# A nanobody interface on the Prunus S-protein homolog

This site on the S-protein homolog from Prunus posed a mixed chemical problem. Its strands exposed aromatic and aliphatic side chains beside a loop rich in aspartate, so a binder had to cover nonpolar surface while leaving nearby charges paired or in water.

Target: MRQLFYFVLFLSLAFGPRSCFGFWPGKKHFVRIKNELSTQQLNYHCESDMDDLGDRILAPHQEWEFKFRASFDTYFQCSMWYANFIVTFDVFYPSDAFMDRCGGVHCIWRTQESGIYLFHIKTGEWEKMYDWGTRT

Starting nanobody: QLQLVESGGGLVQPGGSLRLSCEASGFTYKRSLTAWYRQAPGKQRELVAFIISSGFTNYADSVKGRFTISRDNAKNTVYLQMNSLRPEDTAIYYCAKQVSVDGPYALEYWGKGTPVTVSS

Backbone model:
Amino acid sequence: MRQLFYFVLFLSLAFGPRSCFGFWPGKKHFVRIKNELSTQQLNYHCESDMDDLGDRILAPHQEWEFKFRASFDTYFQCSMWYANFIVTFDVFYPSDAFMDRCGGVHCIWRTQESGIYLFHIKTGEWEKMYDWGTRT
Amino acid sequence: QLQLVESGGGLVQPGGSLRLSCEASGFTYKRSLTAWYRQAPGKQRELVAFIISSGFTNYADSVKGRFTISRDNAKNTVYLQMNSLRPEDTAIYYCAKQVSVDGPYALEYWGKGTPVTVSS
């Protein structure tokens, strides 16, 4: 199964237009998380079906990046929290539409008190994607 | 649709124990975060504990060592074991679940709450 999968990917790279939107099975992808909270540390935990990336903390203005080779079933979900605020979402999922929102194979996320933002590499713009999951 | 039903609340004396249950029904998500919140009259709702799909747990400082969150995936249920209860634990306890749906959506579901009263 794995050997056949690599063989198919290799042939697709030679002749297939599947990667015109940035996503390509077996291609290296990057997720970056930036803590832009004004004073608070960001706590987070990211995982996929195959990988648990562990408990992590970012001080204000720090960032962390991980890389992986994606497939059609690669999803990375992160839970992020500070104080009473918490949010859980996919920082990566295998979709051409999502890759278009990143602007490439680097998906860069920013957390602020106002919400969770995704950077578009080609336009240089931040898009608000999620609100913090707190209730008052 | 996902529905959350809390149970197990009630009246208990200080130092006593209760176990809250949060049973999810309807569509089942493989990767989710389940949290317990509580709200006392006139106060803001506060996060008490949460558990994520990998089994990682986190607790508010005010409940560490006294409360334990756990889950039973076969029953689609998350528990909050509350030991050494104090009058300041008196609140309505809410279960909440956060899920991702096919990437672009982060959904949040809430139960109706289960009241807990700790008094003599």

Structures and binding outcomes alike came from computer predictions, and none was measured. Numbering is sequential along each chain and follows no antibody scheme. Each design made substitutions in the template, the best nanobody up to that point.

## The CDR loops around the site

Design 1 was Ser32Arg + Ser53Gly + Glu108Asp. The two serines had only grazed target Gln77 and Glu47, respectively, while Glu108 lay against target Gly133. The combination was predicted to bind much more weakly. No reliable binding pose emerged, and the loss could not be assigned to any one substitution.

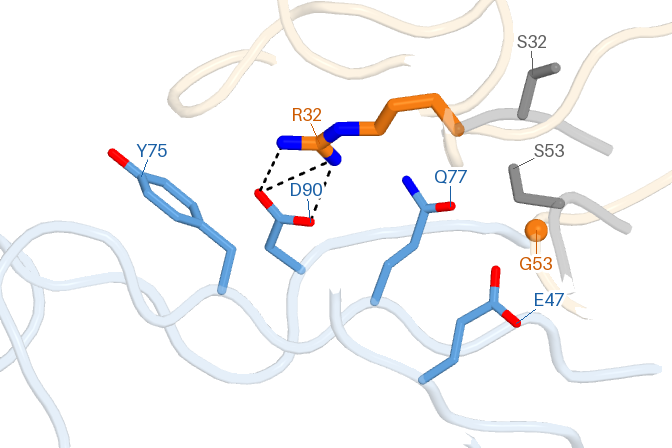
Ser32Arg and Ser53Gly near target Glu47, Tyr75, Gln77 and Asp90, with old side chains gray, new ones orange and target residues blue. The close-ups each come from a single predicted structure, whose polar contacts are dashed; the discussion ignores those that don't recur across predictions.

Design 2 carried Asn58Ser in CDR2, where the asparagine had rested on target Trp81. Predicted binding was essentially unchanged. The serine made no lasting contact, which suggested that the original one contributed little.

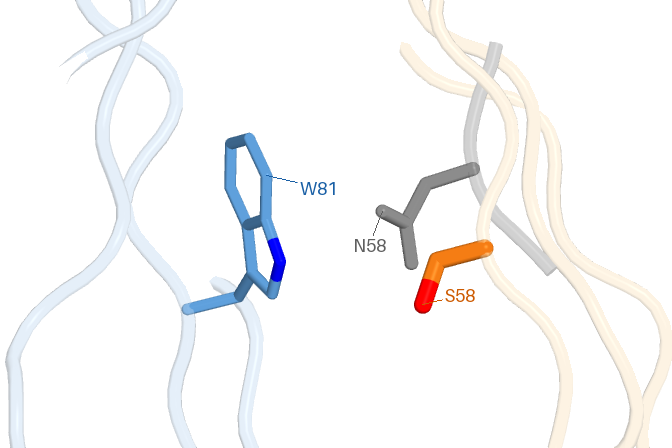
Asn58Ser beside target Trp81.

Design 3 was Arg31Pro + Asn58Gln + Gly103Tyr. Arg31 had formed a salt bridge with target Asp49 and leaned on target Tyr75 and Gln77, Asn58 had touched target Trp81, and the Gly103 backbone had hydrogen-bonded to target Tyr130. The set was predicted to impair binding severely, and the nanobody could not be placed with confidence. Introducing proline or replacing glycine can distort a loop, but neither was tested alone.

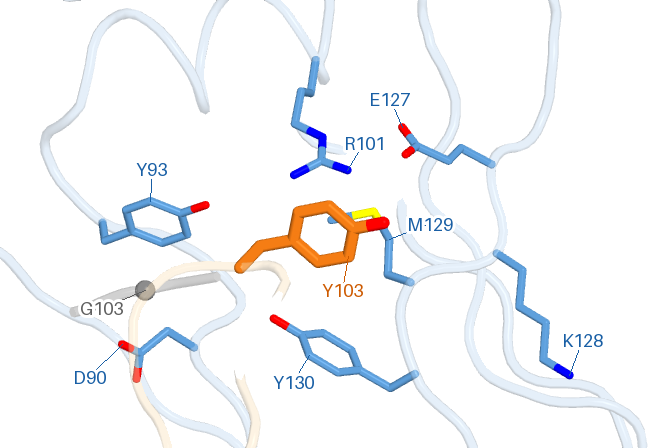
Gly103Tyr laid onto the template's pose, near target Asp90, Tyr93 and Tyr130.

Design 4, Arg31Trp, put an aromatic ring in place of the CDR1 charge that paired with target Asp49. It was expected to bind about as well as the template and was not kept. The tryptophan spread over target Glu47, Ser48, Asp49 and Gln77, and binder Tyr37 and Gln98 gained hydrogen bonds to target Thr134. However, binder Ser54 lost its bond to target Glu47, and binder Asp102 approached the like charge of target Asp90. Gains and losses may have cancelled.

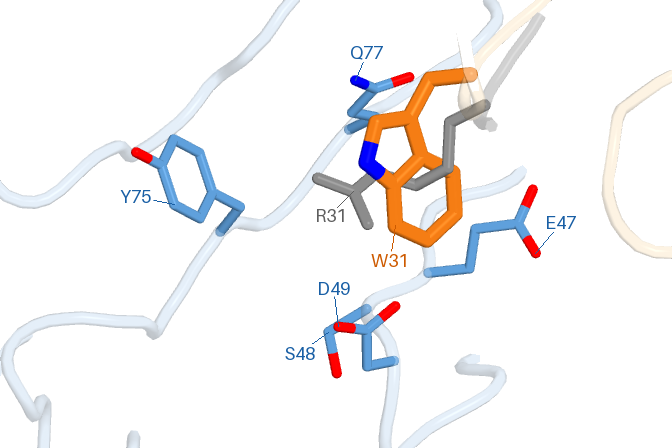
Arg31Trp among target Glu47, Ser48, Asp49, Tyr75 and Gln77.

Design 5 isolated Glu108Asp, shortening the CDR3 side chain that lay on target Gly133. This was predicted to weaken binding greatly and left no dependable pose, so it could alone have accounted for design 1. Because the charge was conserved, glutamate's reach or backbone preference probably mattered.

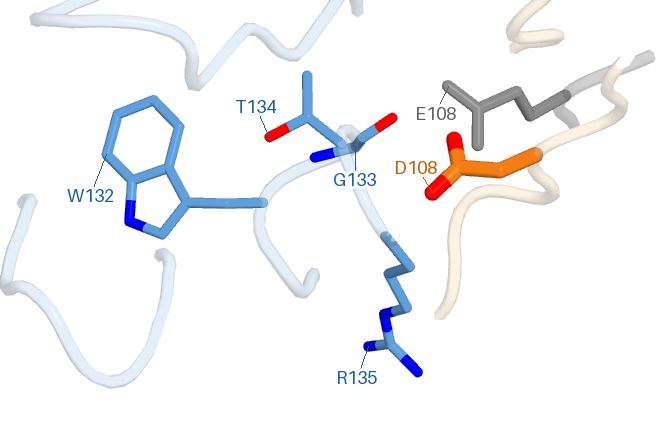
Glu108Asp beside target Trp132, Gly133, Thr134 and Arg135.

## CDR2 and the acidic patch

Design 6 introduced Phe56Ser, removing a ring that had covered target His45, Asp55 and Trp81. It was predicted to bind more tightly and became the template. The serine only brushed target His45 and Asp55, while binder Ser100 gained packing against target Phe89. A small polar group may have suited the neighborhood of an aspartate better than a hydrophobic ring.

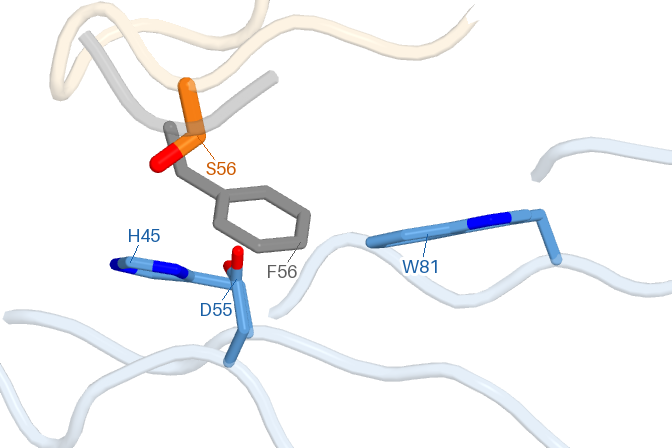
Phe56Ser near target His45, Asp55 and Trp81.

Design 7 was Lys30Gln + Ser54Val + Asp102Met. Lys30 had formed a salt bridge with target Asp49. Ser54 had lightly touched target His45, Glu47 and Asp52, and Asp102 had skimmed target Tyr75 and Asp90. The design was expected to be a weaker binder. Gln30 held no contact, Val54 rested on target His45, Met102 grazed target Tyr93, and the binder's Arg31 backbone bonded to target Gln77. Losing a charge pair without a replacement may have contributed.

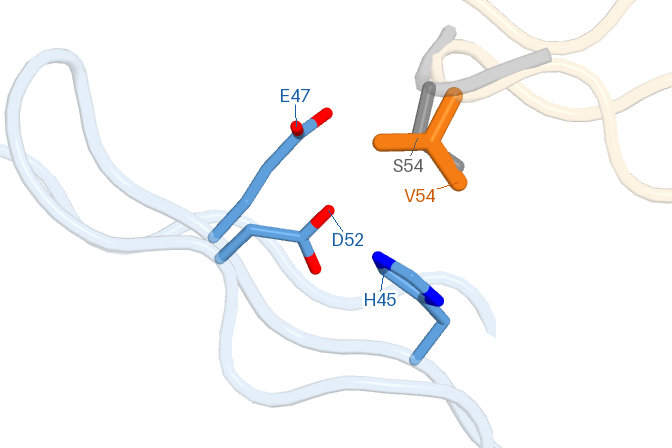
Ser54Val facing target His45, Glu47 and Asp52.

## CDR3 and the target strands

Design 8 was Gln98Phe + Pro104Asp + Tyr105Gly. Gln98 had packed against target Ile86 and Val87 and hydrogen-bonded to target Ile86 and Thr88. Pro104 had contacted target Tyr93 and Tyr130, while Tyr105 had no stable partner. The substitutions were predicted to improve binding, and all were carried forward. Phe98 settled on target Ile86 and Gly133, Asp104 made no lasting contact, and Gly105 brushed target Tyr130. Binder Ser56 gained a hydrogen bond to target Asp55, and binder Asp102 met target Tyr75. Nonpolar burial and a reshaped loop were both plausible causes.

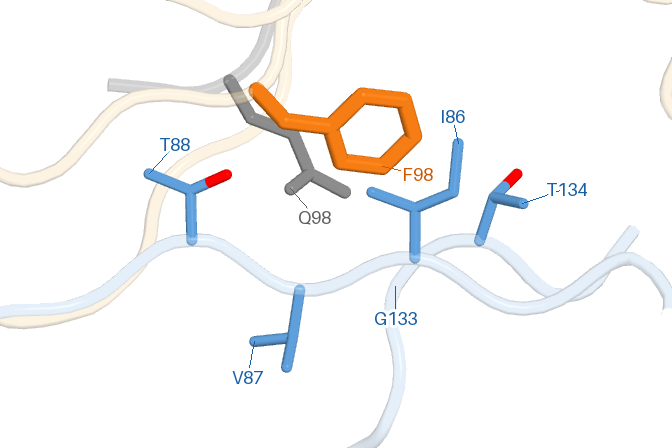
Gln98Phe near target Ile86, Val87, Thr88 and Gly133.

Design 9 was Lys30Asn + Asn58Val + Phe98Trp. Lys30 had paired with target Asp49, Asn58 had grazed target Trp81, and Phe98 had sat on target Ile86 and Gly133. The design was predicted to bind far more weakly. Trp98 kept the same partners and Val58 packed against target Trp81, but the salt bridge disappeared and binder Glu108 lost its hold on target Thr134. The larger ring may have displaced Glu108, although it was not tested alone.

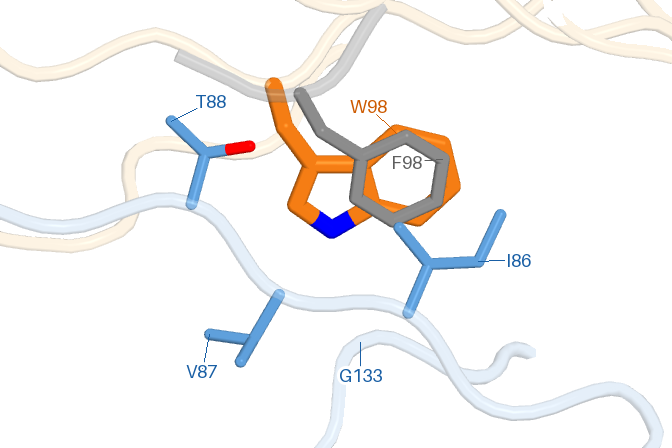
Phe98Trp near target Ile86, Val87, Thr88 and Gly133.

Design 10, Ala106Ile, enlarged a side chain that had rested on target Tyr130. It was predicted to impair binding greatly. Isoleucine also reached target Phe89, but binder framework residues Tyr37 and Leu47 lost their hydrogen bonds to target Asn84, and Leu47 left target Ile86. The added bulk probably levered the framework away.

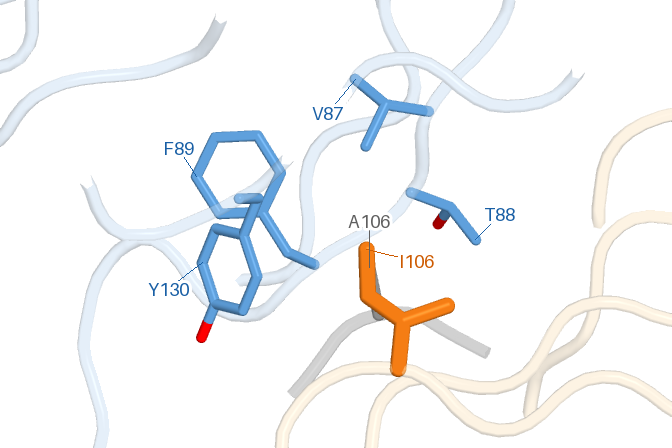
Ala106Ile beside target Val87, Thr88, Phe89 and Tyr130.

Design 11 was Phe50Leu + Ser100Gly + Gly103Leu. Phe50 had covered target Trp81 and Ile86. Ser100 had hydrogen-bonded to target Gln77 and Asp90 and lain against target Thr88 and Phe89, while Gly103 had skimmed target Asp90 and Tyr93. A much weaker binder was expected, with no trustworthy pose. Lost aromatic packing, lost hydrogen bonds or loop strain could each have contributed.

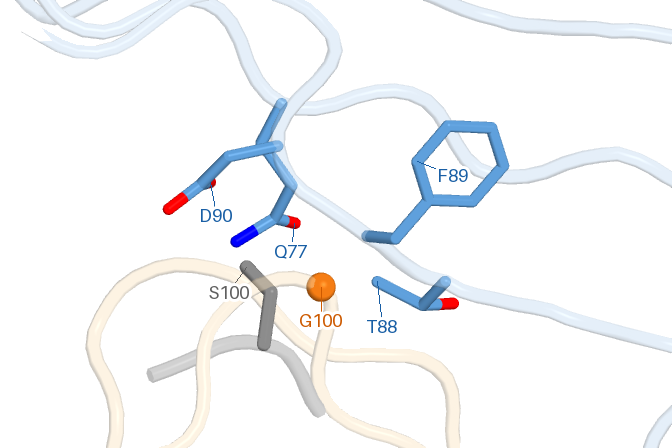
Ser100Gly laid onto the template's pose, near target Gln77, Thr88, Phe89 and Asp90.

Design 12, Gly105Tyr, restored the starting residue where glycine had brushed target Tyr130. The reversal was predicted to weaken binding sharply. Tyrosine made the same faint contact, and binder Asp102 left target Tyr75, which hardly explained so large an effect. Since earlier templates had tolerated tyrosine, glycine may have mattered specifically in the remodelled loop.

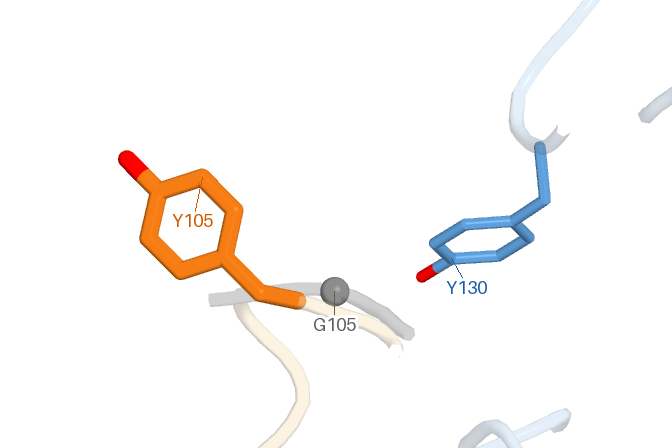
Gly105Tyr beside target Tyr130.

Design 13 was Phe98Gln + Ser100Ile + Val101Pro. Phe98 had lain on target Ile86 and Gly133, Ser100 had bonded to target Gln77 and Asp90, and Val101 had grazed that aspartate. The design was predicted to bind more weakly. Gln98 regained hydrogen bonds to target Ile86 and Thr88, Ile100 packed against target Gln77 and Thr88 without the serine's bonds, and Pro101 stayed marginal. Binder Ala106 traded packing on target Tyr130 for a backbone bond to target Thr88. Losing either the ring or the hydroxyl could have been responsible.

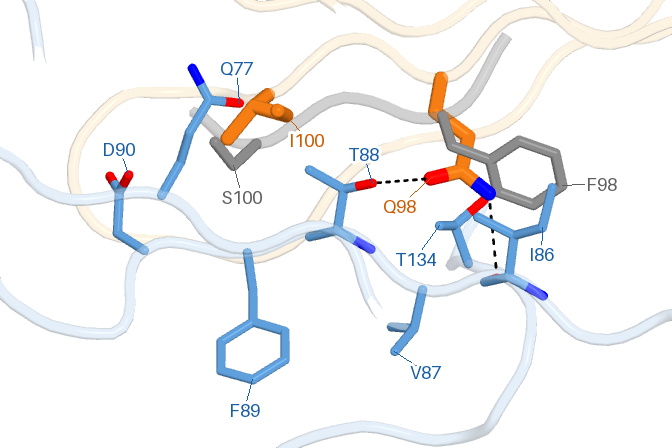
Ser100Ile and Phe98Gln near target Gln77, Ile86, Thr88 and Asp90.

Design 14 made Phe98Gln alone, taking the ring off target Ile86 and Gly133. It was predicted to impair binding. Glutamine bonded to the target backbone at Ile86 and Thr88, but binder Tyr37 and Leu47 lost their bonds to target Asn84. Phenylalanine thus earned some credit for design 8, perhaps by burying nonpolar surface while letting the framework sit close.

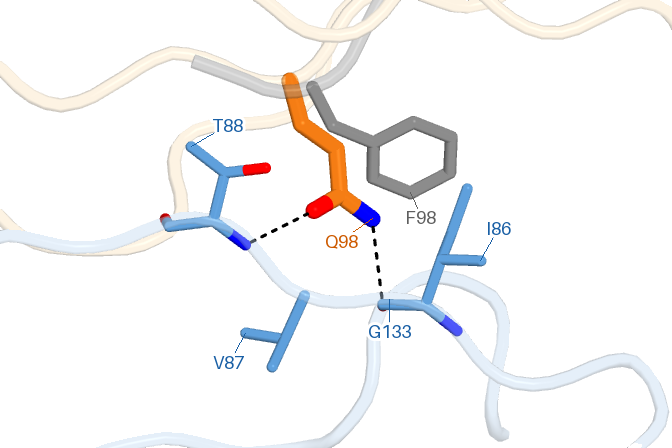
Phe98Gln near target Ile86, Val87, Thr88 and Gly133.

## The rim along the acidic loop

Design 15 was Lys30Leu + Ser54Arg + Val101Ile. Lys30 had paired with target Asp49, Ser54 had lightly touched target His45, Glu47 and Asp52, and Val101 had grazed target Asp90. The combination was predicted to strengthen binding and became the template. Arg54 formed salt bridges with target Glu47 and Asp52, lay against target His45 and bonded to the backbone of target Ser48. Binder Ile52 also reached target Trp81. Leu30 and Ile101 had no steady partners, so arginine was the likeliest contributor, though it was never isolated.

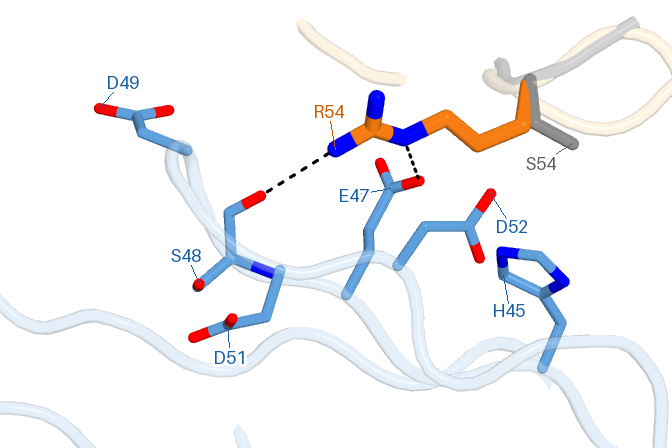
Ser54Arg among target His45, Glu47, Ser48 and Asp52.

## The whole interface

Design 15 was the best overall, with a confidently modelled interface, and was predicted to bind far more tightly than the starting nanobody. It carried Lys30Leu + Ser54Arg + Phe56Ser + Gln98Phe + Val101Ile + Pro104Asp + Tyr105Gly.

Final nanobody: QLQLVESGGGLVQPGGSLRLSCEASGFTYLRSLTAWYRQAPGKQRELVAFIISRGSTNYADSVKGRFTISRDNAKNTVYLQMNSLRPEDTAIYYCAKFVSIDGDGALEYWGKGTPVTVSS

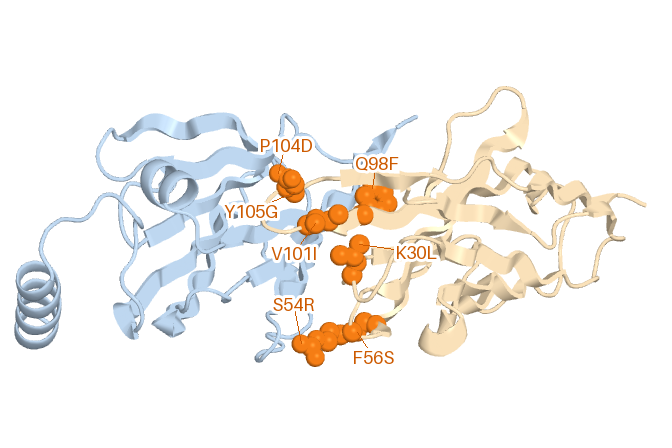
The final complex, with the target pale blue, the binder pale orange and side chains that differ from the start as orange spheres.

The predictions favored a nonpolar center, with binder Leu33, Leu47, Phe50 and Phe98 around target Ile86, and binder Phe50 and Ile52 on target Trp81. At the acidic patch they favored long, positive side chains and small polar ones: binder Arg31 and Arg54 faced target Glu47, Asp49 and Asp52, and binder Ser56 met target Asp55. Not every salt bridge was needed, since binder position 31 accepted tryptophan and the best design lacked Lys30.

In the binder's CDR3, the predictions favored phenylalanine at 98, glycine at 105 in the remodelled loop, alanine at 106 and glutamate at 108. Ser100 and Gly103 also seemed worth keeping, on evidence from combined substitutions only. The clearest things to avoid were bulk at 105 or 106, a shorter acid at 108, and local contacts gained at the expense of the framework's hold on target Asn84.